# A nanobody against a PqqD family chaperone

Target, a PqqD family peptide modification chaperone from Actinomycetaceae: MYKLAEEVSWNNVEDGAIVLVERSGEYMHLDKATCDFIDHLTNGQTVEQCIRRVAKIYPDENVTQIRMDYSTILQSLLDQRILEVV

Starting nanobody, numbered sequentially along the chain: QVQLVESGGGSVQAGGSLRLSCAASGRTSSIKYMAWFRQAPGKERENVAVIRRRSGSTYYAESVKGRFTISRDNAKNTVYLQMNSLKPEDTAVYYCAASSSPFGIFNLEETYNYWGQGTQVTVSS

Computed backbone of the complex, before any changes:
């Protein structure tokens, strides 16, 4: 469903990653949960599967809010050309 | 339901220092990240610094590393930006921003739900 964009340089850091999008020259600072989301999506998980996994990890969080957050993050990852639709 | 108010802006000569403050009020317990952005005349607004509210982990734009320090006082729901060794290129309106999302791309404007009105910083040669 999704893959990492071809011209993305990935550097893991303590709490996530610093990603260079080579087309724009922009550095993006991703948190650990966003990195996990990307990893699962690029390994064939659906957005809904990722949301349910996160809801189990953070049981105090509102699931509807998690869904909205993940939709926003996914759109940002696509807009910034960190992810592409396969 | 979060309001952010910046203060501490002003004019200073190059090489000087300023400390900005951002006081958060309202439902501040939902805030996960706070950040400073700036917009110079004729330029796009850019991230300057980010702080995770709980852990205190920080991130800085390359142009300010070593000169600016973001910090927090969770008891006062306030974050600070200490700006040292100021340069004319630092002249901008500085905005405080906050996000209630536990996820995101920290240096993007779209990550932040709440914004202050901005405070002017002017650095003269």
């Amino acid at each position: 469903m999704y893959k990492l964009a071809e011209e993305v340089s990935w550097n893991n850091v303590e709490d996530g990653a610093i990603v260079l999008v080579e087309r724009s020259g922009e550095y993006m600072h991703l948190d650990k949960a966003t990195c996990d989301f990307i990893d699962h999506l690029t390994n064939g998980q659906t957005v809904e599967q990722c949301i349910r996994r996160v809801a189990k990890i953070y049981p105090d969080e509102n699931v509807t809010q998690i869904r909205m957050d993940y939709s926003t993050i996914l759109q940002s990852l696509l807009d910034q050309r960190i992810l592409e639709v396969v | 339901q979060v309001q952010l108010v910046e203060s501490g802006g002003g004019s200073v000569q190059a090489g000087g220092s300023l400390r900005l403050s951002c006081a958060a009020s309202g439902r501040t317990s939902s805030i996960k990240y706070m950040a400073w952005f700036r917009q110079a005349p004729g330029k796009e607004r850019e991230n300057v610094a980010v702080i995770r509210r709980r852990s205190g982990s920080t991130y800085y734009a390359e142009s300010v590393k070593g000169r600016f320090t973001i910090s927090r006082d969770n008891a006062k729901n306030t974050v600070y930006l200490q700006m040292n060794s100021l340069k004319p290129e630092d002249t901008a309106v500085y905005y405080c921003a906050a996000s209630s999302s536990p996820f995101g791309i920290f240096n993007l404007e779209e990550t932040y739900n709440y914004w202050g009105q901005g405070t002017q910083v002017t650095v003269s040669s």

The site combines a target strand, Tyr27 to Asp31, with neighbouring helices. The binder's CDR3 hydrogen-bonds along the strand through Gly104, Phe106 and Asn107, while Phe103, Ile105 and Leu108 pack against the surrounding surface. CDR2 reaches the target's Asp15 and His29.

All structures and outcomes here are computed, not measured. Each mutant is compared with the template, the best design so far. Substitutions are always in the binder, and their contact partners belong to the target.

## CDR2 and the CDR3 core

Q: Does Arg52 to Ile compromise recognition of the target?

A: No, predicted recognition is about the same. This CDR2 arginine has no steady contact, and isoleucine only grazes Asp15, so little is exchanged.

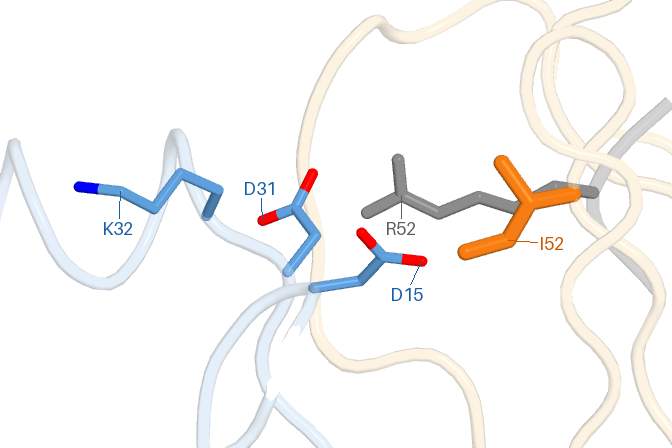
Arg52 to Ile near Asp15, Asp31 and Lys32, with the old side chain gray, the new one orange and target residues blue. These views use one predicted model apiece and draw its polar contacts as dashes; the discussion ignores those that don't recur across predictions.

Q: Is binding lost with Ile105 to Glu?

A: Yes, predicted binding declines, and no reliable pose emerges. Isoleucine rests on Met28, Leu30 and Ser76, a largely nonpolar patch where burying a charge is probably costly.

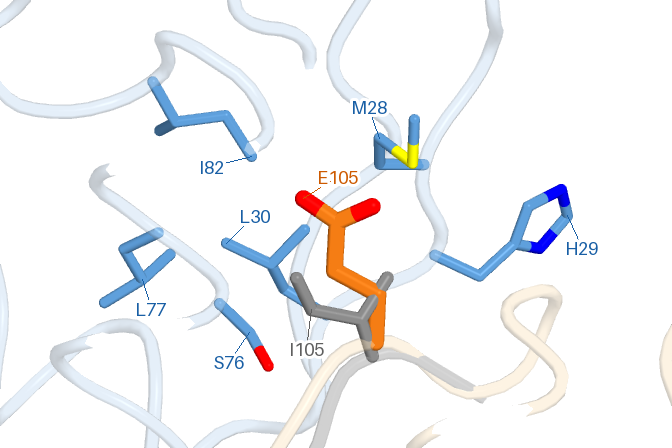
Ile105 to Glu, overlaid on the template's pose near Met28, Leu30 and Ser76.

Q: Is the mutant with Phe103 to Met and Asn107 to Tyr an improvement over the template?

A: No, it's a predicted step backward, with an uncertain pose. Phe103 lies against Ala33, Asp69, Tyr70 and Ile73, and Asn107 hydrogen-bonds to the backbone of Tyr27 and His29. Losing either could be responsible.

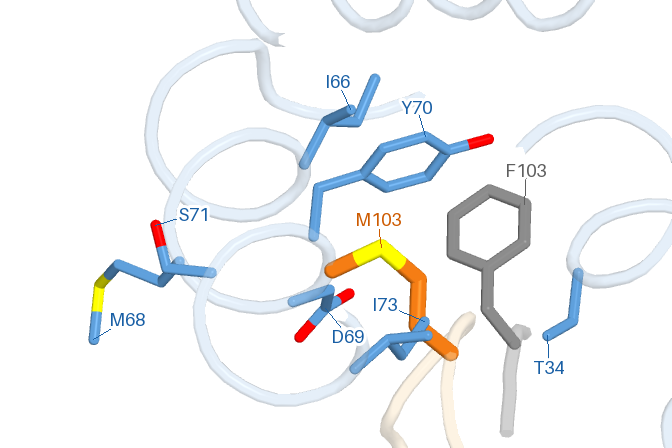
Phe103 to Met, overlaid on the template's pose near Asp69, Tyr70 and Ile73.

## Position 102 and the strand

Q: Which direction does affinity move with Pro102 to Arg?

A: Upward, in the prediction. Proline only brushes Asp31 and Asp69, whereas arginine forms salt bridges with Glu61 and Asp69. A long, positive side chain seems to suit this acidic patch. The binder's Tyr33 also gains a hydrogen bond to Asp31. This mutant becomes the template.

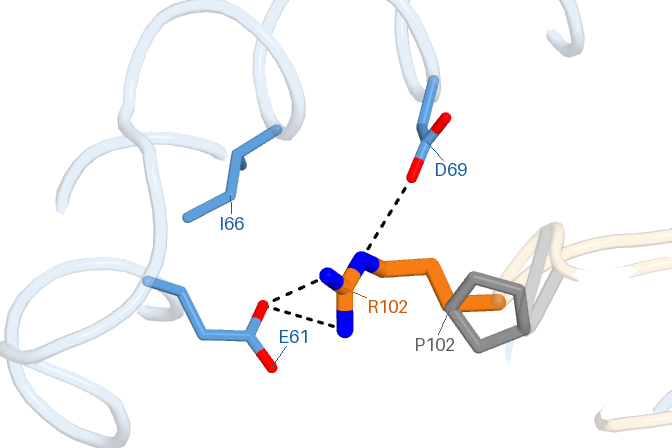
Pro102 to Arg beside Glu61, Ile66 and Asp69.

Q: Would Arg102 to Glu tighten or loosen the grip?

A: It is predicted to loosen it, leaving no dependable pose. Glutamate cannot form those salt bridges, and Glu61 and Asp69 probably repel it.

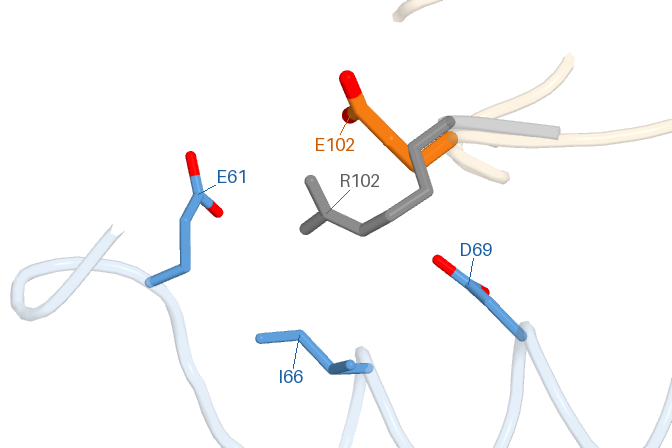
Arg102 to Glu near Glu61, Ile66 and Asp69.

Q: True or false: Ile105 to Val with Phe106 to Ser would boost affinity.

A: False; computed affinity goes down. Valine keeps Met28 and Leu30 but no longer reaches Ile73 or Ser76. Serine keeps the backbone pairing with His29 and adds a hydrogen bond there, but gives up the ring's packing on His29, Leu30 and Asp31. Reduced packing is plausibly the cost, though we cannot apportion it.

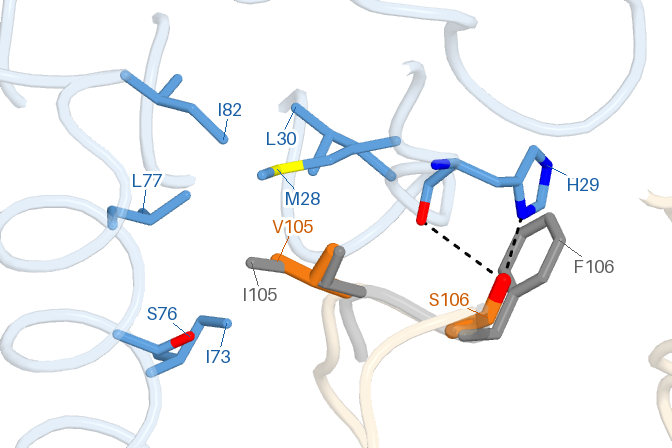
Ile105 to Val and Phe106 to Ser near Met28, His29, Leu30 and Ile73.

Q: Does Ile105 to Leu compromise recognition?

A: Yes, modelled recognition suffers. Leucine keeps Leu30 and Ser76 but trades Met28 and Ile73 for Ile82, and the binder's Gly104 loses a hydrogen bond to Asp31. The isomers differ only in branching, so shape appears to matter here.

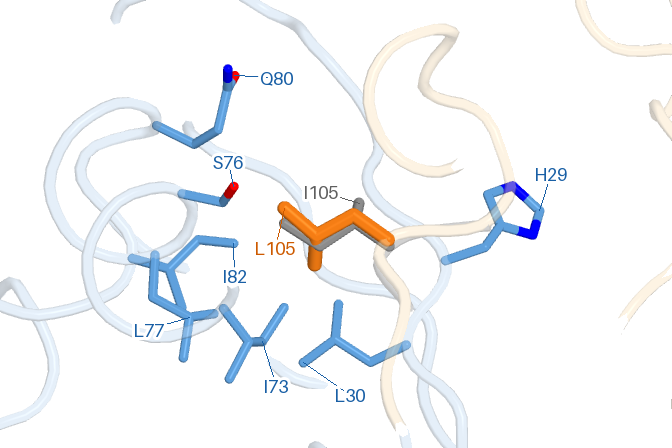
Ile105 to Leu among Leu30, Ile73, Ser76 and Ile82.

Q: Is binding lost with Arg102 to Pro and Phe106 to Tyr?

A: Yes, predicted binding falls. Proline forfeits the salt bridges to Glu61 and Asp69. Tyrosine retains the backbone pairing with His29 and rests on Asp31, but stops packing on His29 and Leu30. The missing arginine is a likely cause, given its earlier benefit.

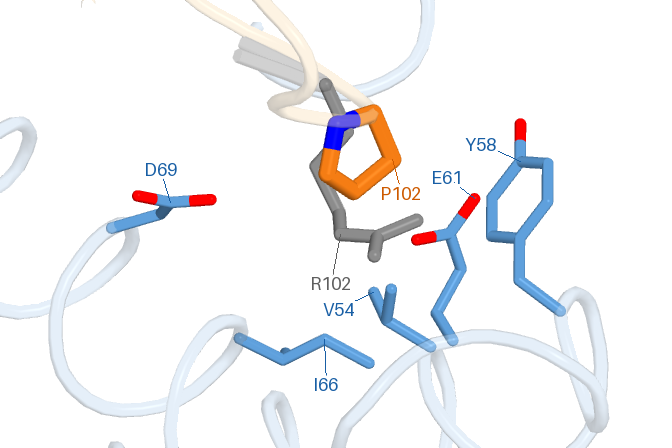
Arg102 to Pro near Tyr58, Glu61 and Asp69.

## The edges of the site

Q: Is the Ser57 to Tyr mutant an improvement over the template?

A: No, it's predicted to be on par. This CDR2 position swaps a hydrogen bond to Asp15 for packing on Glu14 and Asp15, apparently an even trade. The template keeps serine.

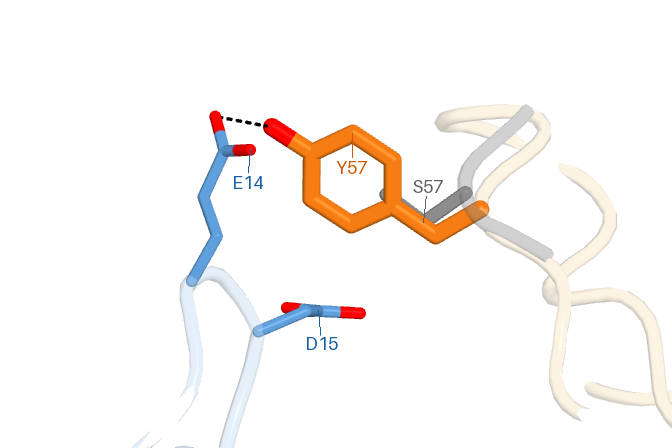
Ser57 to Tyr beside Glu14 and Asp15.

Q: Which direction does affinity move with Ser100 to Thr and Glu110 to Arg?

A: Upward, as modelled. Neither residue at 100 has a steady contact. Glu110 only skims Ser76 and Gln80, while arginine forms a salt bridge with Asp79. That pairing may help, but its effect is entangled with the threonine's. Both enter the template.

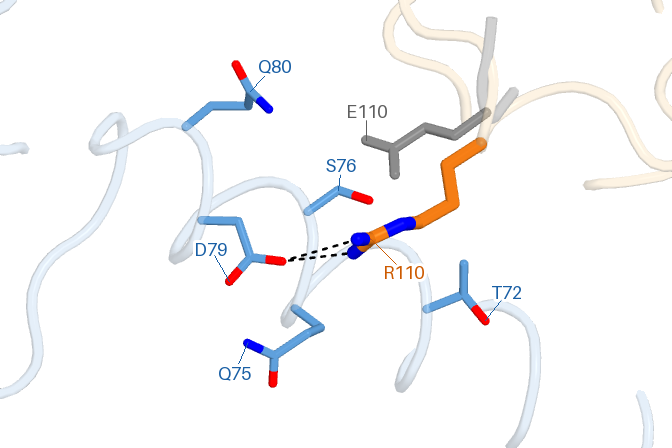
Glu110 to Arg near Ser76, Asp79 and Gln80.

Q: Would Phe103 to Gly with Arg110 to Leu tighten or loosen the grip?

A: Neither, the prediction suggests. Glycine gives up the ring's packing on the helices, including Tyr70 and Ile73, and leucine loses the Asp79 salt bridge. The binder's Arg102 shifts from Asp69 toward Tyr58 and Glu61, and its Ile105 from Ile73 to Leu77. These rearrangements may compensate, but the contacts do not really explain the tolerance. The template is unchanged.

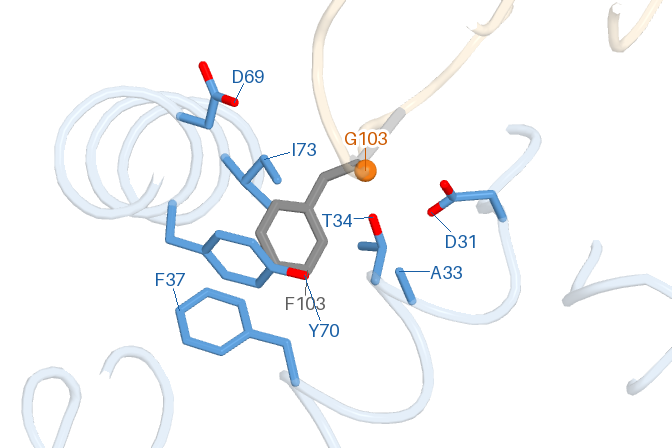
Phe103 to Gly near Ala33, Thr34, Tyr70 and Ile73.

## Around the target's Asp31

Q: True or false: Phe106 to Tyr would boost affinity.

A: True, predicted affinity rises greatly, and this becomes the template. Tyrosine keeps the His29 backbone pairing and the packing on Asp31, with less packing on His29. Elsewhere, the binder's Arg52 gains a salt bridge to Asp31 and its Phe103 reaches Phe37, while Arg102 loses its salt bridge to Asp69 and Tyr33 its bond to Asp31. The hydroxyl shows no bond of its own, so the benefit may be indirect. The earlier decline with Tyr106 thus probably reflects the accompanying Pro102 or the different template.

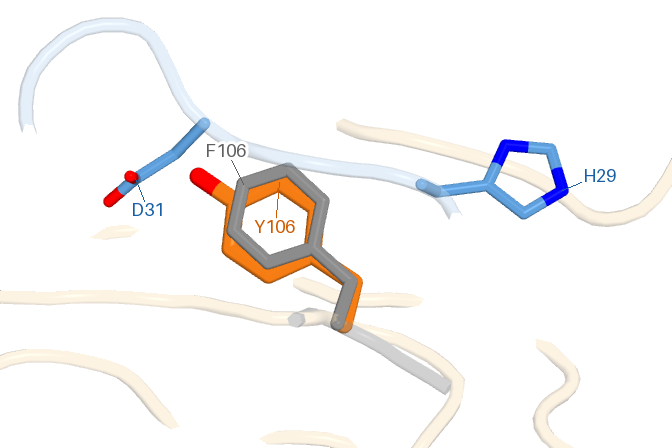
Phe106 to Tyr beside His29 and Asp31.

Q: Does Gly104 to Glu with Thr111 to Pro compromise recognition?

A: Yes, predicted recognition is severely compromised. Glu104 keeps the backbone bonds to Asp31 but loses the one to Thr34, and brings its negative charge close to Asp31. Pro111 loses a glancing contact with Ser76 and may constrain the loop. Repulsion and backbone strain are both plausible.

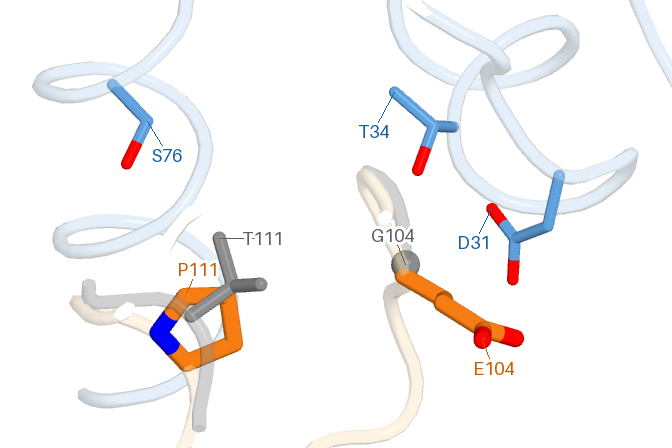
Gly104 to Glu and Thr111 to Pro, with Asp31, Thr34 and Ser76.

## Along the helices

Q: Is binding lost with Arg53 to Trp and Thr111 to Leu?

A: No, predicted binding improves, and both join the template. Position 53, in CDR2, has no steady contact before or after. Leu111 lightly touches Thr72 and Ile73 as well as the Ser76 that threonine grazes. Such faint contacts do not explain the gain.

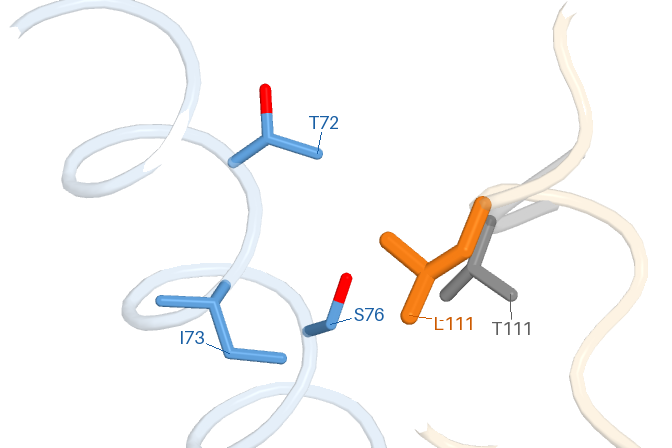
Thr111 to Leu near Thr72, Ile73 and Ser76.

Q: Is the mutant with Phe103 to Tyr and Gly104 to Lys an improvement over the template?

A: No, it's a large predicted step backward. Tyr103 gains a hydrogen bond to Tyr70 but loses Phe37. Lys104 keeps the backbone bonds and presses against Asp31, and the binder's Arg52 loses its salt bridge there. With either charge at 104 appearing in a poor mutant, crowding is a reasonable suspicion, though neither substitution is tested alone.

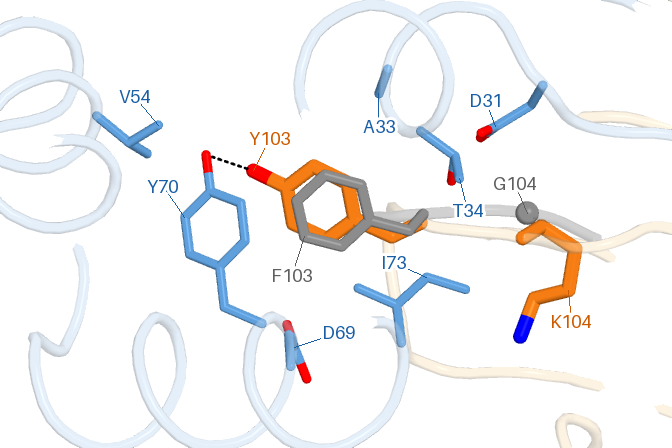
Phe103 to Tyr and Gly104 to Lys near Asp31, Thr34, Tyr70 and Ile73.

Q: Which direction does affinity move with Phe103 to Tyr and Leu108 to Tyr?

A: Steeply downward, by prediction. Tyr103 loses Phe37 and Asp69, and the binder's Arg52 again parts from Asp31. Tyr108 keeps leucine's packing on Gln80, adding a hydrogen bond there and contact with Ser76. Tyr103 is common to this mutant and the previous one, so its hydroxyl may fit poorly between the helices, but it is never isolated.

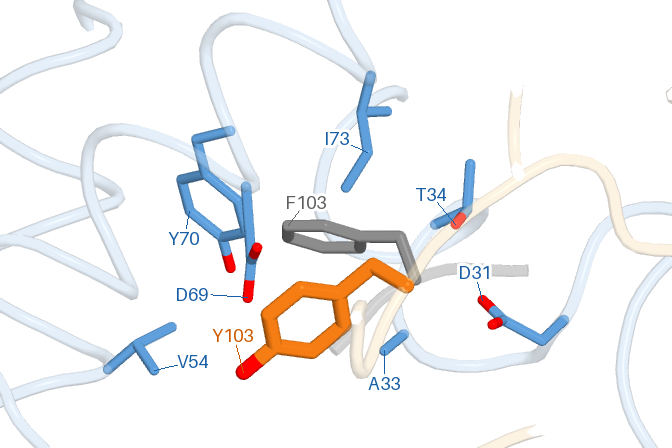
Phe103 to Tyr near Ala33, Asp69, Tyr70 and Ile73.

Q: Would Arg110 to Glu tighten or loosen the grip?

A: Likely neither; predicted affinity holds level. Packing on Gln75 and the Asp79 salt bridge give way to a hydrogen bond with Ser76, despite the like charge nearby. The bridge therefore seems dispensable in this template, which weakens it as an explanation for the earlier gain. Arginine stays.

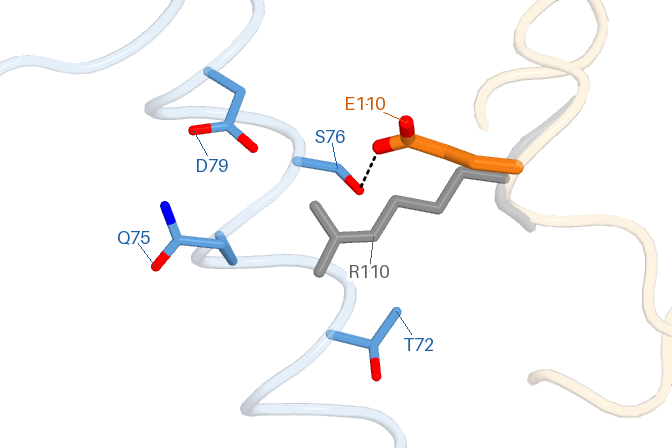
Arg110 to Glu near Gln75, Ser76 and Asp79.

## What the target wants

The best design carries Trp53, Thr100, Arg102, Tyr106, Arg110 and Leu111. It has a confidently modelled interface and is predicted to bind far better than the start.

Its sequence: QVQLVESGGGSVQAGGSLRLSCAASGRTSSIKYMAWFRQAPGKERENVAVIRWRSGSTYYAESVKGRFTISRDNAKNTVYLQMNSLKPEDTAVYYCAASTSRFGIYNLERLYNYWGQGTQVTVSS

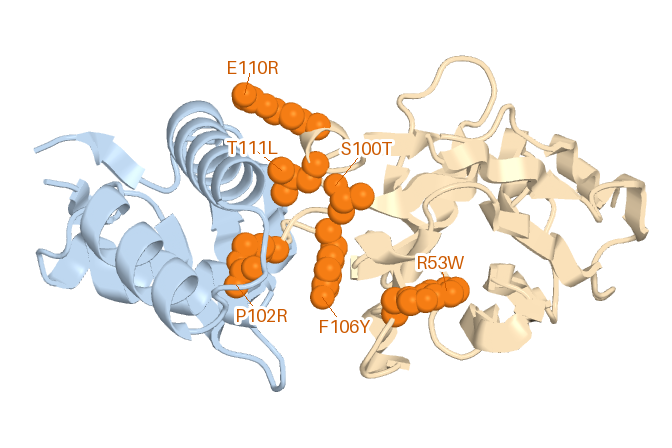
The final complex, with the target pale blue, the binder pale orange and side chains that differ from the start as orange spheres.

The predictions favor a CDR3 that pairs with the target's strand through Gly104, Tyr106 and Asn107. They favor arginine at 102, facing the target's Glu61 and Asp69, and isoleucine at 105, fitted against its Met28, Leu30 and Ile73. Tyrosine at 106 gives the largest gain from a single substitution, accompanied by a salt bridge from the binder's Arg52 to the target's Asp31.

Phenylalanine is a sound choice at 103, although one mutant with glycine there holds level. Positions 57 and 110 appear tolerant. The gains involving 53, 100 and 111 come from paired substitutions and remain unexplained.

The predictions disfavor glutamate at 102 or 105, and even leucine at 105. On the weaker evidence of paired substitutions, they also argue against tyrosine at 103, long charged side chains at 104, and replacing Asn107 with tyrosine.